# Maturing a Minibinder Against the Tyrosine Recombinase XerC, Step by Step

The target is the tyrosine recombinase XerC from Mycobacteriales, shown here as a sequence that may be only one domain of it.

Target sequence: MTGDRYPDQQMPFAEPLPPQWQRFADLREDLLLNYSYNTARAYWNDLDEWFRWAVERDKDVLRLTEKDKKQYVALLRRRKYSESTIRRRTVTLRLLYRIKKNGRKNG

Starting binder, the first working design: PESELEEFEEARKRLKRMFQRLFMGRGVVSPEEVGEMLQIAEELRAELKDPEFTKYLSEEQLKDARRDIEEMIEEIEPYLKRQAQ

Modelled complex:
Amino acid sequence: MTGDRYPDQQMPFAEPLPPQWQRFADLREDLLLNYSYNTARAYWNDLDEWFRWAVERDKDVLRLTEKDKKQYVALLRRRKYSESTIRRRTVTLRLLYRIKKNGRKNG
Amino acid sequence: PESELEEFEEARKRLKRMFQRLFMGRGVVSPEEVGEMLQIAEELRAELKDPEFTKYLSEEQLKDARRDIEEMIEEIEPYLKRQAQ
């Protein structure tokens, strides 16, 4: 198989996520309620990939810098992901950050 | 009519949350959970065929809701065969 595959089992990212990541899980859930099933599934996978990458590097997926995002994109290019996949994952993270910002305004 | 629309949207959101947690999040899906998801989805599908309800939806809302519900039912159906064993 491909190189950087996670173990698919429960470790350490079994749902429900541990309490320290509950804010991410809540924002992900709220975001995806706005989309049809197939779109939500694709975006869920995108966010799971960002989240797993961030945790592996001791980063908070909700506080990635532009340098962090560039590092993830560079990884995807090295692993030969299509440009359309890279763009979709970037857009999905931006959508998550938008709903995070709107929650602060409402809060 | 407002309470019916609210109930529809709440049930639709509950169903979407169940899909996110169970199907997308790699959780274990029990027969009871599958049955509940199917019951909710079938009730929503029936409402989307009822002109007395659908008159409160725009054409775009109706199209989106029908597609969404059908996609979710298609994901549930394989699990029904496991219960038939």

Every structure and binding effect below is a model's prediction, and experiments might show something different.

## Step 1: Arg17 to His and Asp68 to Glu

Once Arg17 to His and Asp68 to Glu were made together, the interaction with the target was predicted to be severely undermined. The working design stayed as it was. Arg17, on the binder's helix 1, had formed a salt bridge with target Glu29 and packed against target Leu33. Asp68, on helix 4, had lain against target Ser36 and hydrogen-bonded to the backbone of target Tyr37. The model could not place the variant reliably, so its new contacts are unknown. One likely factor is that His is shorter than Arg and mostly uncharged, a poorer partner for Glu29. The two mutations were not tested apart.

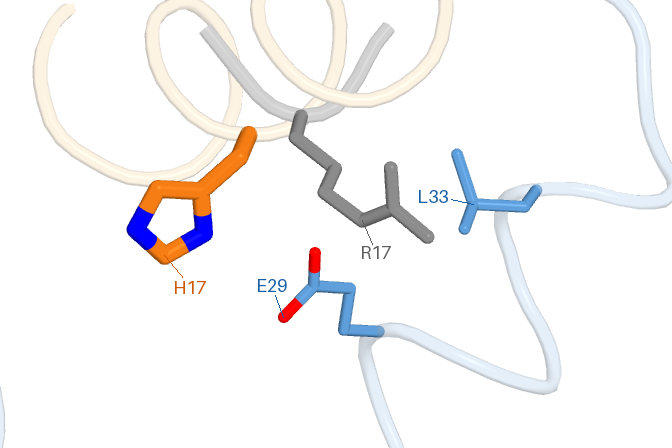
Close-up of the binder's Arg17 to His mutation near target Glu29 and Leu33, with the old side chain in gray, the new one in orange and the target's residues in blue. Each close-up shows one of several predicted models, with close polar atoms joined by dashes; the text follows the consensus of the predictions, so the two can differ.

## Step 2: Met18 to Tyr and Glu33 to Gln

If Met18 to Tyr and Glu33 to Gln were made, binding to the target was likely to be poorer, so neither mutation was kept. Met18 is on the binder's helix 1 and Glu33 on helix 2. Neither had a steady contact with the target before, and neither replacement found one. The only recorded change was elsewhere: the binder's Arg26, in the loop after helix 1, came to rest against target Met11. An added contact does not account for a loss, so the reason remains open.

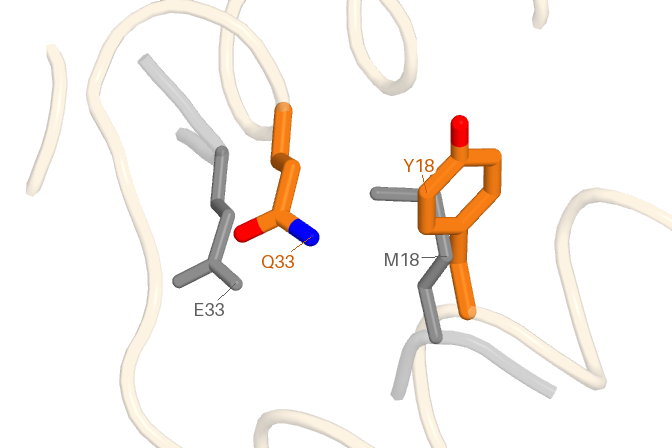
Close-up of the binder's Met18 to Tyr and Glu33 to Gln mutations, with no target residue close enough to be drawn.

## Step 3: Phe19 to Leu, Phe23 to Lys, Arg67 to Tyr and Glu71 to Asp

The variant with Phe19 to Leu, Phe23 to Lys, Arg67 to Tyr and Glu71 to Asp, set against the working design, was predicted to be a much weaker binder of the target. It was set aside. On helix 1, Phe19 had packed against target Tyr37, while Phe23 had only grazed it. On helix 4, Arg67 had no steady contact, but Glu71 had hydrogen-bonded to target Asn38 and to the backbone of target Tyr37 and Asn38. The new placement was too uncertain to read. Asp keeps the negative charge of Glu but is shorter, so it may have struggled to make the same bonds. With four mutations at once, that is only one candidate.

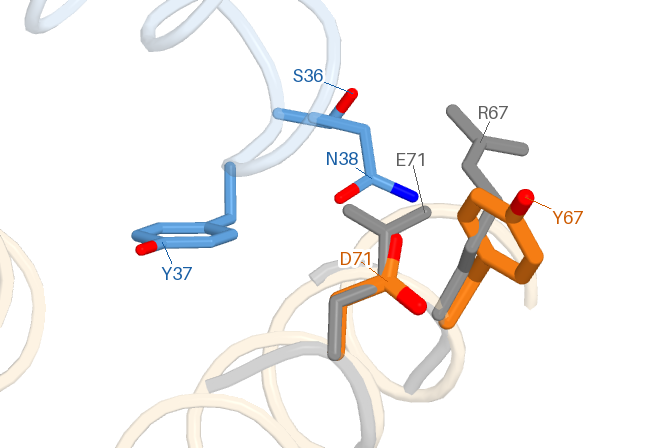
Close-up of the binder's Glu71 to Asp and Arg67 to Tyr mutations near target Ser36, Tyr37 and Asn38, with the variant laid onto the earlier design's pose.

## Step 4: Arg17 to Gln, Gln20 to Phe, Arg21 to Glu and Glu71 to Leu

For Arg17 to Gln, Gln20 to Phe, Arg21 to Glu and Glu71 to Leu, the predicted outcome was a large loss of affinity, and the working design did not change. Arg17 and Arg21, both on helix 1, had each formed a salt bridge with target Glu29. Gln20, between them on the helix, had hydrogen-bonded to the backbone of Glu29 and packed against target Leu32. Glu71 had held target Tyr37 and Asn38 from helix 4. No trustworthy pose emerged for the variant. Glu at position 21 would probably repel target Glu29, since both are negative, but the other three mutations may have contributed.

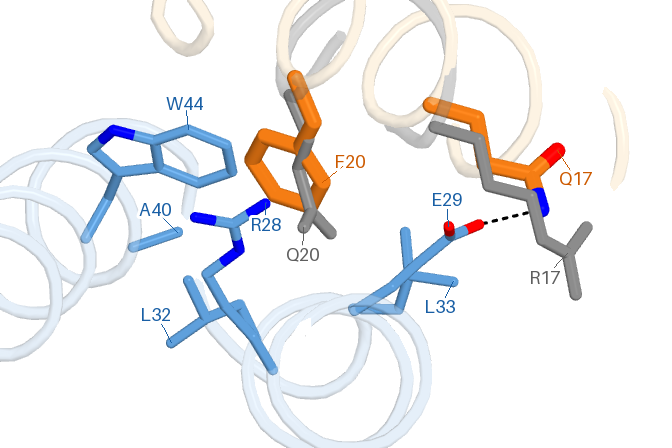
Close-up of the binder's Gln20 to Phe and Arg17 to Gln mutations near target Glu29, Leu32, Leu33 and Trp44.

## Step 5: Met24 to Leu and Arg26 to Gly

If you made Met24 to Leu and Arg26 to Gly in this binder, binding to the target was predicted to go down. Neither mutation was carried forward. Met24, near the end of helix 1, had packed against target Tyr37, Ala40, Arg41 and Trp44. Leu24 kept all of these but Ala40. Arg26, in the loop, had no steady contact, and neither did Gly26. Leu is nonpolar like Met, so the character of the contact hardly changed, and the loss of Ala40 is thin evidence for the cause.

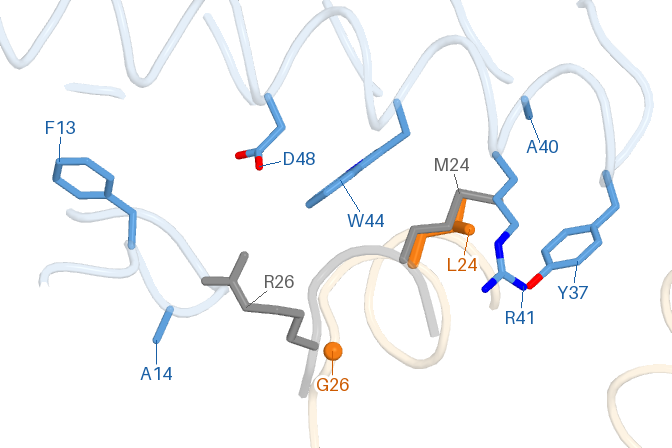
Close-up of the binder's Met24 to Leu and Arg26 to Gly mutations near target Tyr37, Ala40, Arg41 and Trp44.

## Step 6: Phe19 to Val, Met24 to Glu, Arg26 to Lys and Glu75 to Pro

Once Phe19 to Val, Met24 to Glu, Arg26 to Lys and Glu75 to Pro were made, the interaction with the target was predicted to be severely undermined. The working design was kept. Val19 still packed against target Tyr37, and Lys26 gained a contact with target Glu15. Glu24, however, kept only target Trp44. On helix 4, Pro75 still lay against Tyr37 but lost Glu75's hydrogen bond to it and the salt bridge with target Arg41. The binder also shifted: Phe23 moved onto Tyr37, Arg41 and Trp44, while Gln20 and Arg21 lost their bonds to target Glu29. A charged Glu was probably a poor substitute for nonpolar Met beside Trp44, though its share of the loss is unknown.

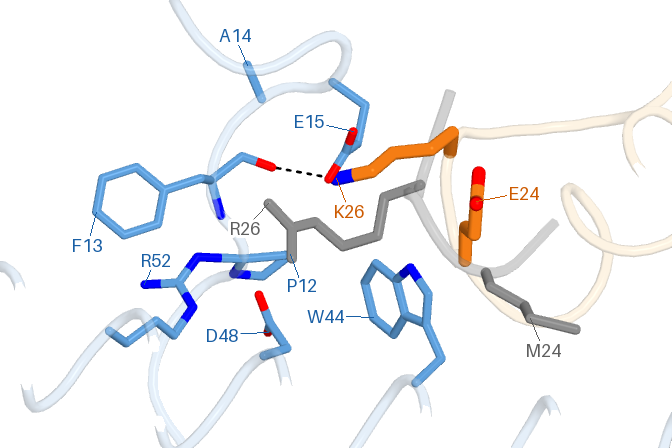
Close-up of the binder's Met24 to Glu and Arg26 to Lys mutations near target Glu15 and Trp44.

## Step 7: Gln20 to Met and Arg26 to Gly

If Gln20 to Met and Arg26 to Gly were made, binding to the target was likely to be comparable. The pair was not adopted. On helix 1, Met20 gave up Gln20's hydrogen bond to the backbone of target Glu29. It still packed against Glu29 and Leu32, and it added target Leu33 and Trp44. The binder's Met24 also gained a hydrogen bond to Trp44 through its own backbone. Gly26, like Arg26, had no steady contact. The added nonpolar contact may have offset the lost hydrogen bond.

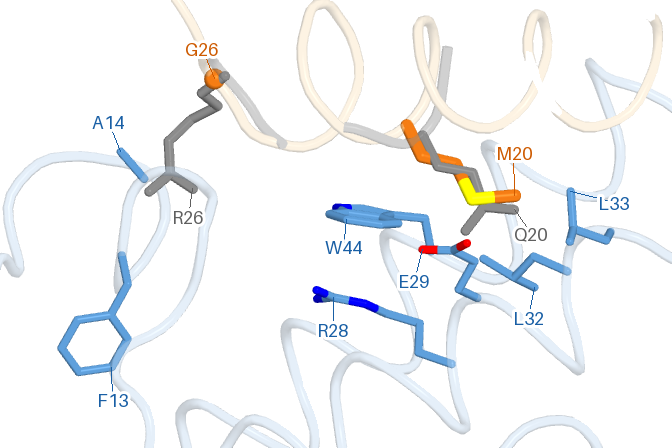
Close-up of the binder's Gln20 to Met and Arg26 to Gly mutations near target Glu29, Leu32, Leu33 and Trp44.

## Step 8: Met72 to Tyr and Glu75 to Asp

The variant with Met72 to Tyr and Glu75 to Asp, set against the working design, was predicted to be a weaker binder of the target, and it was dropped. Both positions are on helix 4. Tyr72 packed against target Tyr37 just as Met72 had. Asp75 kept every contact of Glu75, including the salt bridge with target Arg41. The change fell on their neighbor Glu71, which lost its hydrogen bonds to the backbone of target Tyr37 and Asn38 and its packing against Asn38. The bulkier Tyr72 may have disturbed it, but the pair was not separated.

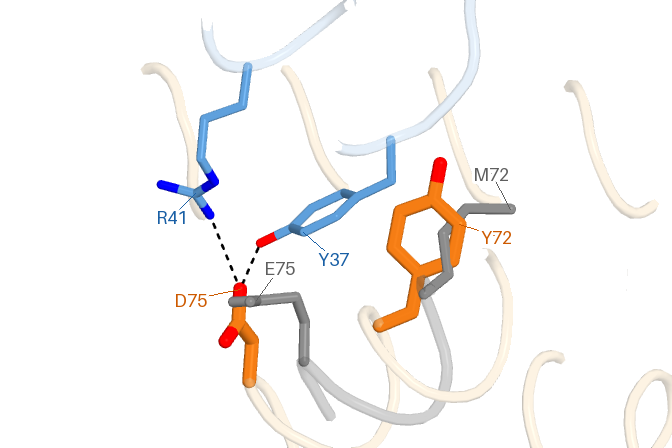
Close-up of the binder's Glu75 to Asp and Met72 to Tyr mutations near target Tyr37 and Arg41.

## Step 9: Lys13 to Leu, Lys16 to His, Phe23 to Val and Glu71 to Arg

For Lys13 to Leu, Lys16 to His, Phe23 to Val and Glu71 to Arg, the predicted outcome was a loss of affinity. The working design stood. On helix 1, Leu13 settled more firmly against target Leu33 than Lys13 had. His16 still packed there and still hydrogen-bonded to the target's backbone, now at Leu32 and Tyr35 rather than Leu33 and Tyr35. Val23 grazed target Tyr37, as Phe23 had. On helix 4, Arg71 kept target Asn38 but lost the hydrogen bonds to the backbone of Tyr37 and Asn38. It also sat close to target Arg41, and the repulsion between two positive charges probably hurt.

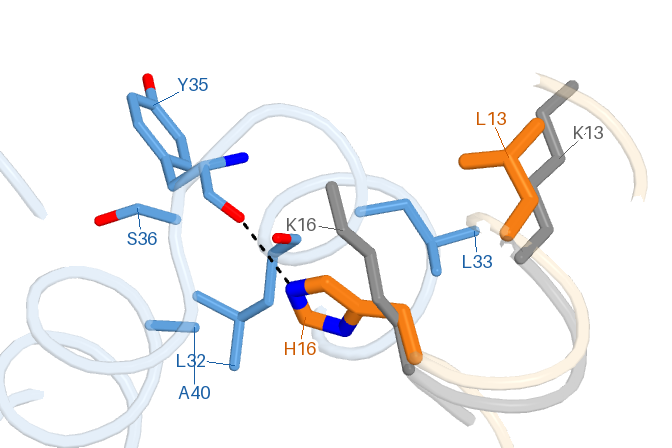
Close-up of the binder's Lys16 to His and Lys13 to Leu mutations near target Leu32, Leu33 and Tyr35.

## Step 10: Gln20 to Ile, Met24 to Leu, Glu47 to Asp and Glu75 to Ala

If you made Gln20 to Ile, Met24 to Leu, Glu47 to Asp and Glu75 to Ala in this binder, binding to the target was predicted to go up. All four were carried forward, giving a new working design. On helix 1, Ile20 exchanged Gln20's contacts with target Glu29 for packing against target Leu32 and Leu33. Leu24 kept target Tyr37, Arg41 and Trp44. On helix 4, Ala75 kept only its packing against Tyr37, losing a hydrogen bond there and the salt bridge with Arg41. Lys16 lost its hydrogen bond to the backbone of Leu33. Position 47, on helix 2, had no contact either way. Nonpolar Ile suits the two leucines and may have helped, but the gain belongs to the set.

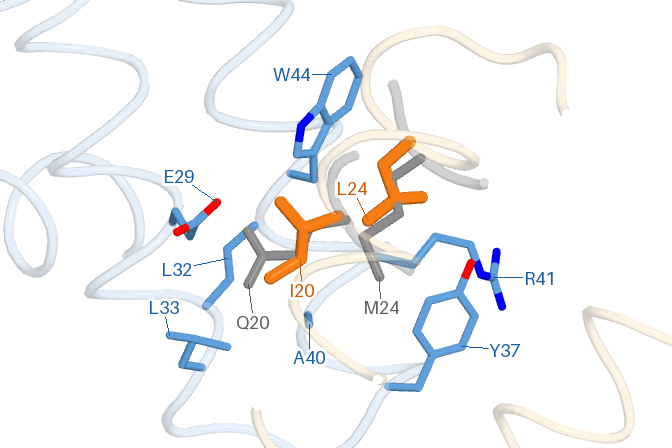
Close-up of the binder's Met24 to Leu and Gln20 to Ile mutations near target Leu32, Leu33, Tyr37 and Trp44.

## Step 11: Phe19 to Tyr, Arg21 to Asn, Arg26 to Lys and Glu71 to Arg

Once Phe19 to Tyr, Arg21 to Asn, Arg26 to Lys and Glu71 to Arg were made, the interaction with the target was predicted to be severely undermined. None was kept. Tyr19 still packed against target Tyr37, and position 26 still only brushed target Glu15. Asn21 replaced the salt bridge with target Glu29 by a hydrogen bond. Glu71 had by now been bonded to target Ser36 as well as Tyr37 and Asn38, whereas Arg71 scarcely met Asn38. Nearby, Asp68 lost its hydrogen bond to the backbone of Tyr37. Asn carries no charge, so its hold on Glu29 was probably weaker, though the losses on helix 4 were broader.

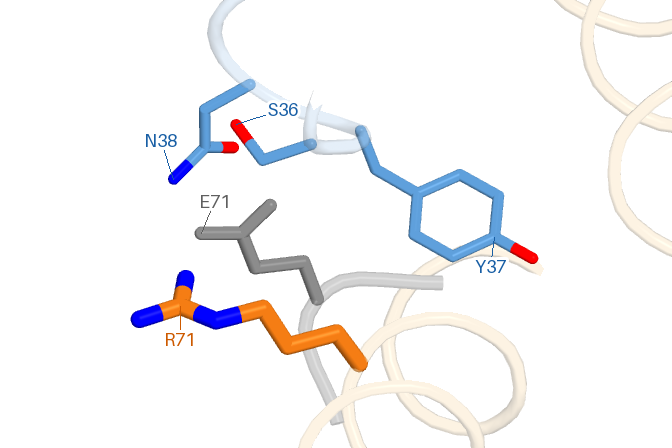
Close-up of the binder's Glu71 to Arg mutation near target Ser36, Tyr37 and Asn38.

## Step 12: Met18 to Tyr and Arg21 to His

If Met18 to Tyr and Arg21 to His were made, binding to the target was likely to be much poorer, and the working design was retained. Both positions are on helix 1. Tyr18 had no steady contact, as Met18 had none. Arg21 had formed a salt bridge with target Glu29, while His21 did no more than brush target Glu15. Losing that charge pairing is the plainest explanation, since His is shorter than Arg and mostly neutral. Even so, Tyr18 was present too and cannot be cleared.

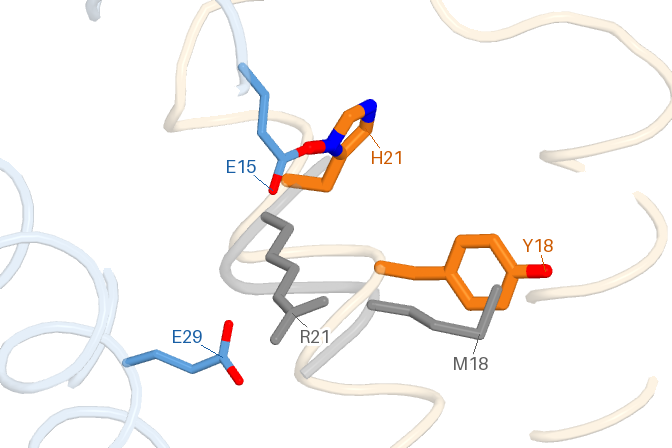
Close-up of the binder's Arg21 to His and Met18 to Tyr mutations near target Glu15 and Glu29.

## Step 13: Arg21 to Leu, Leu24 to Gln, Asp68 to Asn and Met72 to Ile

The variant with Arg21 to Leu, Leu24 to Gln, Asp68 to Asn and Met72 to Ile, set against the working design, was predicted to be a much weaker binder of the target. It was discarded. These positions had supplied the salt bridge with target Glu29 (Arg21), packing against target Tyr37, Arg41 and Trp44 (Leu24), a hydrogen bond to the backbone of Tyr37 (Asp68) and further packing against Tyr37 (Met72). The model gave no dependable placement for the replacements. Leu21 has no charge to pair with Glu29, which probably mattered, but the four effects cannot be separated.

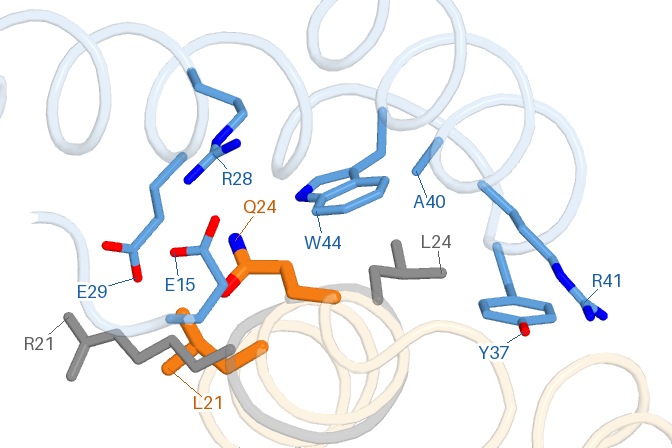
Close-up of the binder's Leu24 to Gln and Arg21 to Leu mutations near target Glu29, Tyr37, Arg41 and Trp44.

## Step 14: Phe19 to Met and Arg26 to Gly

For Phe19 to Met and Arg26 to Gly, the predicted outcome was a gain of affinity. Both were carried forward into a new working design. On helix 1, Met19 packed against target Tyr37, as Phe19 had. In the loop, Gly26 gave up Arg26's faint touch on target Glu15. On helix 4, Glu71 lost its hydrogen bond to the side chain of target Asn38. Met is nonpolar like Phe, which fits the contact being kept, but nothing in the contacts explains why binding should improve.

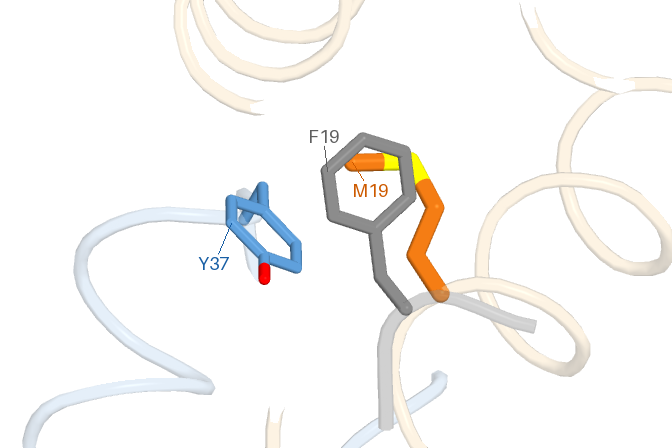
Close-up of the binder's Phe19 to Met mutation near target Tyr37.

## Step 15: Arg17 to Ile, Met19 to Glu, Leu24 to Trp and Asp68 to Glu

If you made Arg17 to Ile, Met19 to Glu, Leu24 to Trp and Asp68 to Glu in this binder, binding to the target was predicted to go down sharply. The working design was unchanged. Arg17 had paired with target Glu29, Met19 and Leu24 had packed against target Tyr37, and Asp68 had hydrogen-bonded to the backbone of Tyr37. The variant's pose was too doubtful to show what replaced these contacts. Ile17 cannot form a salt bridge, a probable cost, but three other contact positions changed with it.

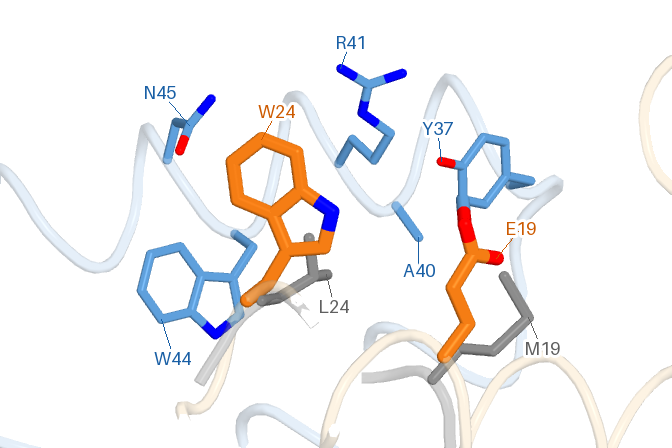
Close-up of the binder's Leu24 to Trp and Met19 to Glu mutations near target Tyr37, Arg41 and Trp44.

## Step 16: Met18 to Tyr and Glu33 to Gln

Once Met18 to Tyr and Glu33 to Gln were made in the current working design, the interaction with the target was predicted to be preserved. The pair was not carried forward. This time the binder shifted, and both replacements met the target: Tyr18 packed against target Met11, and Gln33 hydrogen-bonded to the backbone of target Pro12. The binder's Ile40, on helix 2, reached target Pro7, while Leu24 lost target Tyr37. Gains and loss may have balanced. The same pair was predicted to weaken the starting design, so its effect depends on the surrounding sequence.

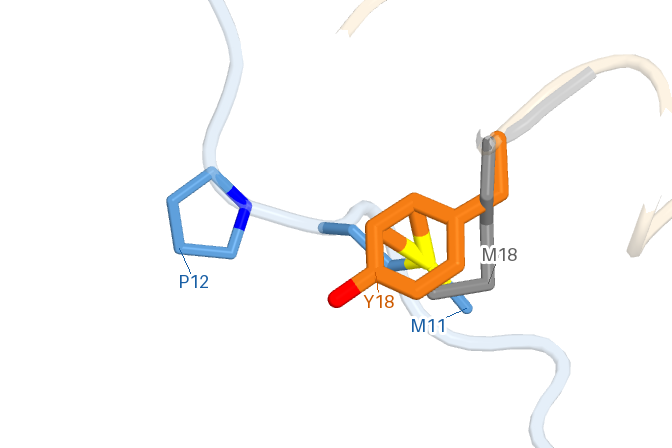
Close-up of the binder's Met18 to Tyr mutation near target Met11 and Pro12, with the old binder laid onto the new pose.

## Step 17: Met19 to Phe and Asp68 to Trp

If Met19 to Phe and Asp68 to Trp were made, binding to the target was likely to be much poorer, so both were rejected. Phe19 restored the starting residue on helix 1, where it had packed against target Tyr37. Asp68, on helix 4, had touched target Ser36 and hydrogen-bonded to the backbone of Tyr37. The variant's own contacts could not be read with any confidence. Trp is far larger than Asp and uncharged, so it was probably a poor replacement, though the pair was not split.

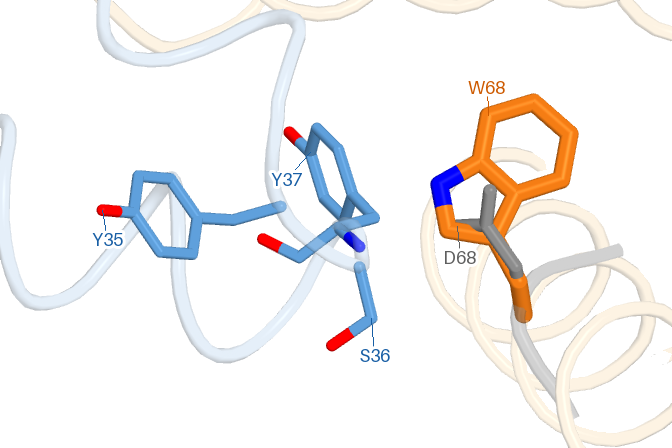
Close-up of the binder's Asp68 to Trp mutation near target Tyr35, Ser36 and Tyr37, with the variant laid onto the earlier design's pose.

## Step 18: Glu4 to Ala and Glu36 to Lys

The variant with Glu4 to Ala and Glu36 to Lys, set against the working design, was predicted to be an equivalent binder of the target. It was not adopted. Glu4 is on helix 1 and Glu36 on helix 2, and neither touched the target before or after mutation. With no contact at stake, even the reversal of charge at position 36 had little to act on.

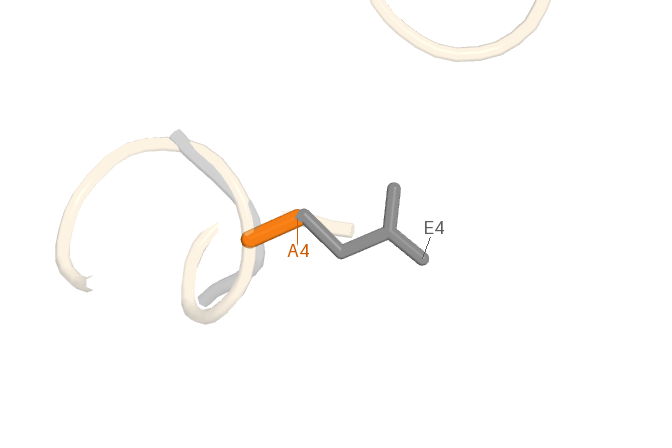
Close-up of the binder's Glu4 to Ala mutation, with no target residue close enough to be drawn.

## The best design

The best design overall was the one made in step 14. It differs from the start by Phe19 to Met, Gln20 to Ile, Met24 to Leu, Arg26 to Gly, Glu47 to Asp and Glu75 to Ala, and it is predicted to bind far more strongly.

Final binder: PESELEEFEEARKRLKRMMIRLFLGGGVVSPEEVGEMLQIAEELRADLKDPEFTKYLSEEQLKDARRDIEEMIEAIEPYLKRQAQ

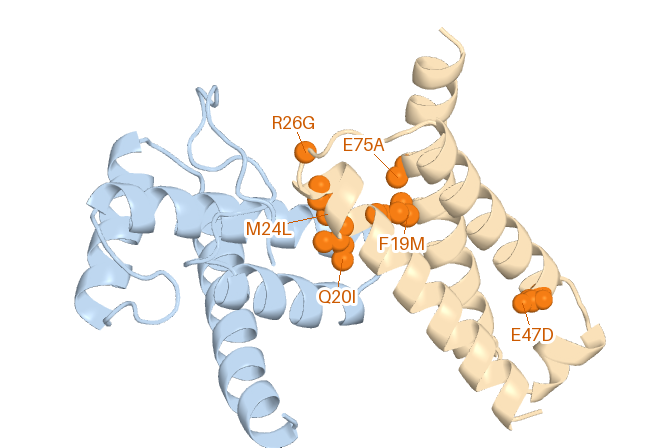
The whole final complex, with the target in pale blue, the binder in pale orange and the side chains that differ from the start as orange spheres.

## What this target wants from a binder

The predictions favor two binder helices with different jobs. On helix 1, they favor keeping Arg17 and Arg21, positive residues that both pair with target Glu29. Every variant that replaced either one was predicted to be much weaker, although other mutations were always present. Lys16 also contacts target Leu33 and the backbone of Tyr35; its one replacement, His, came in a losing set.

Between and beyond those charges, the predictions favor nonpolar side chains. Position 20 accepted Met, and Ile was part of an improved set, facing target Leu32 and Leu33. Position 19 meets target Tyr37, and Met is the choice in the best design. Position 24 meets Tyr37, Arg41 and Trp44 and favors Leu or Met; Glu, Gln and Trp there all came in sets with large predicted losses. Nonpolar character alone is no guarantee, since Leu and Val at position 19 and Phe at position 20 also appeared in losing sets.

On helix 4, the predictions favor Asp68 and Glu71, which hydrogen-bond to the target's backbone around Tyr37 and Asn38. No replacement at either position came in a successful set, not even swaps between Asp and Glu. Met72 is best left alone on present evidence, and Ala is sufficient at position 75, where a salt bridge with target Arg41 proved dispensable within an improved set.

The main things to avoid are losing or reversing the charges at 17, 21, 68 and 71, and placing polar or charged groups at 24. Positions without target contact, such as 4 and 36, appear freer to change, though position 18 shows that a residue outside the interface is not always neutral. Most mutations were tested in groups, so these remain leanings, not proven rules for single residues.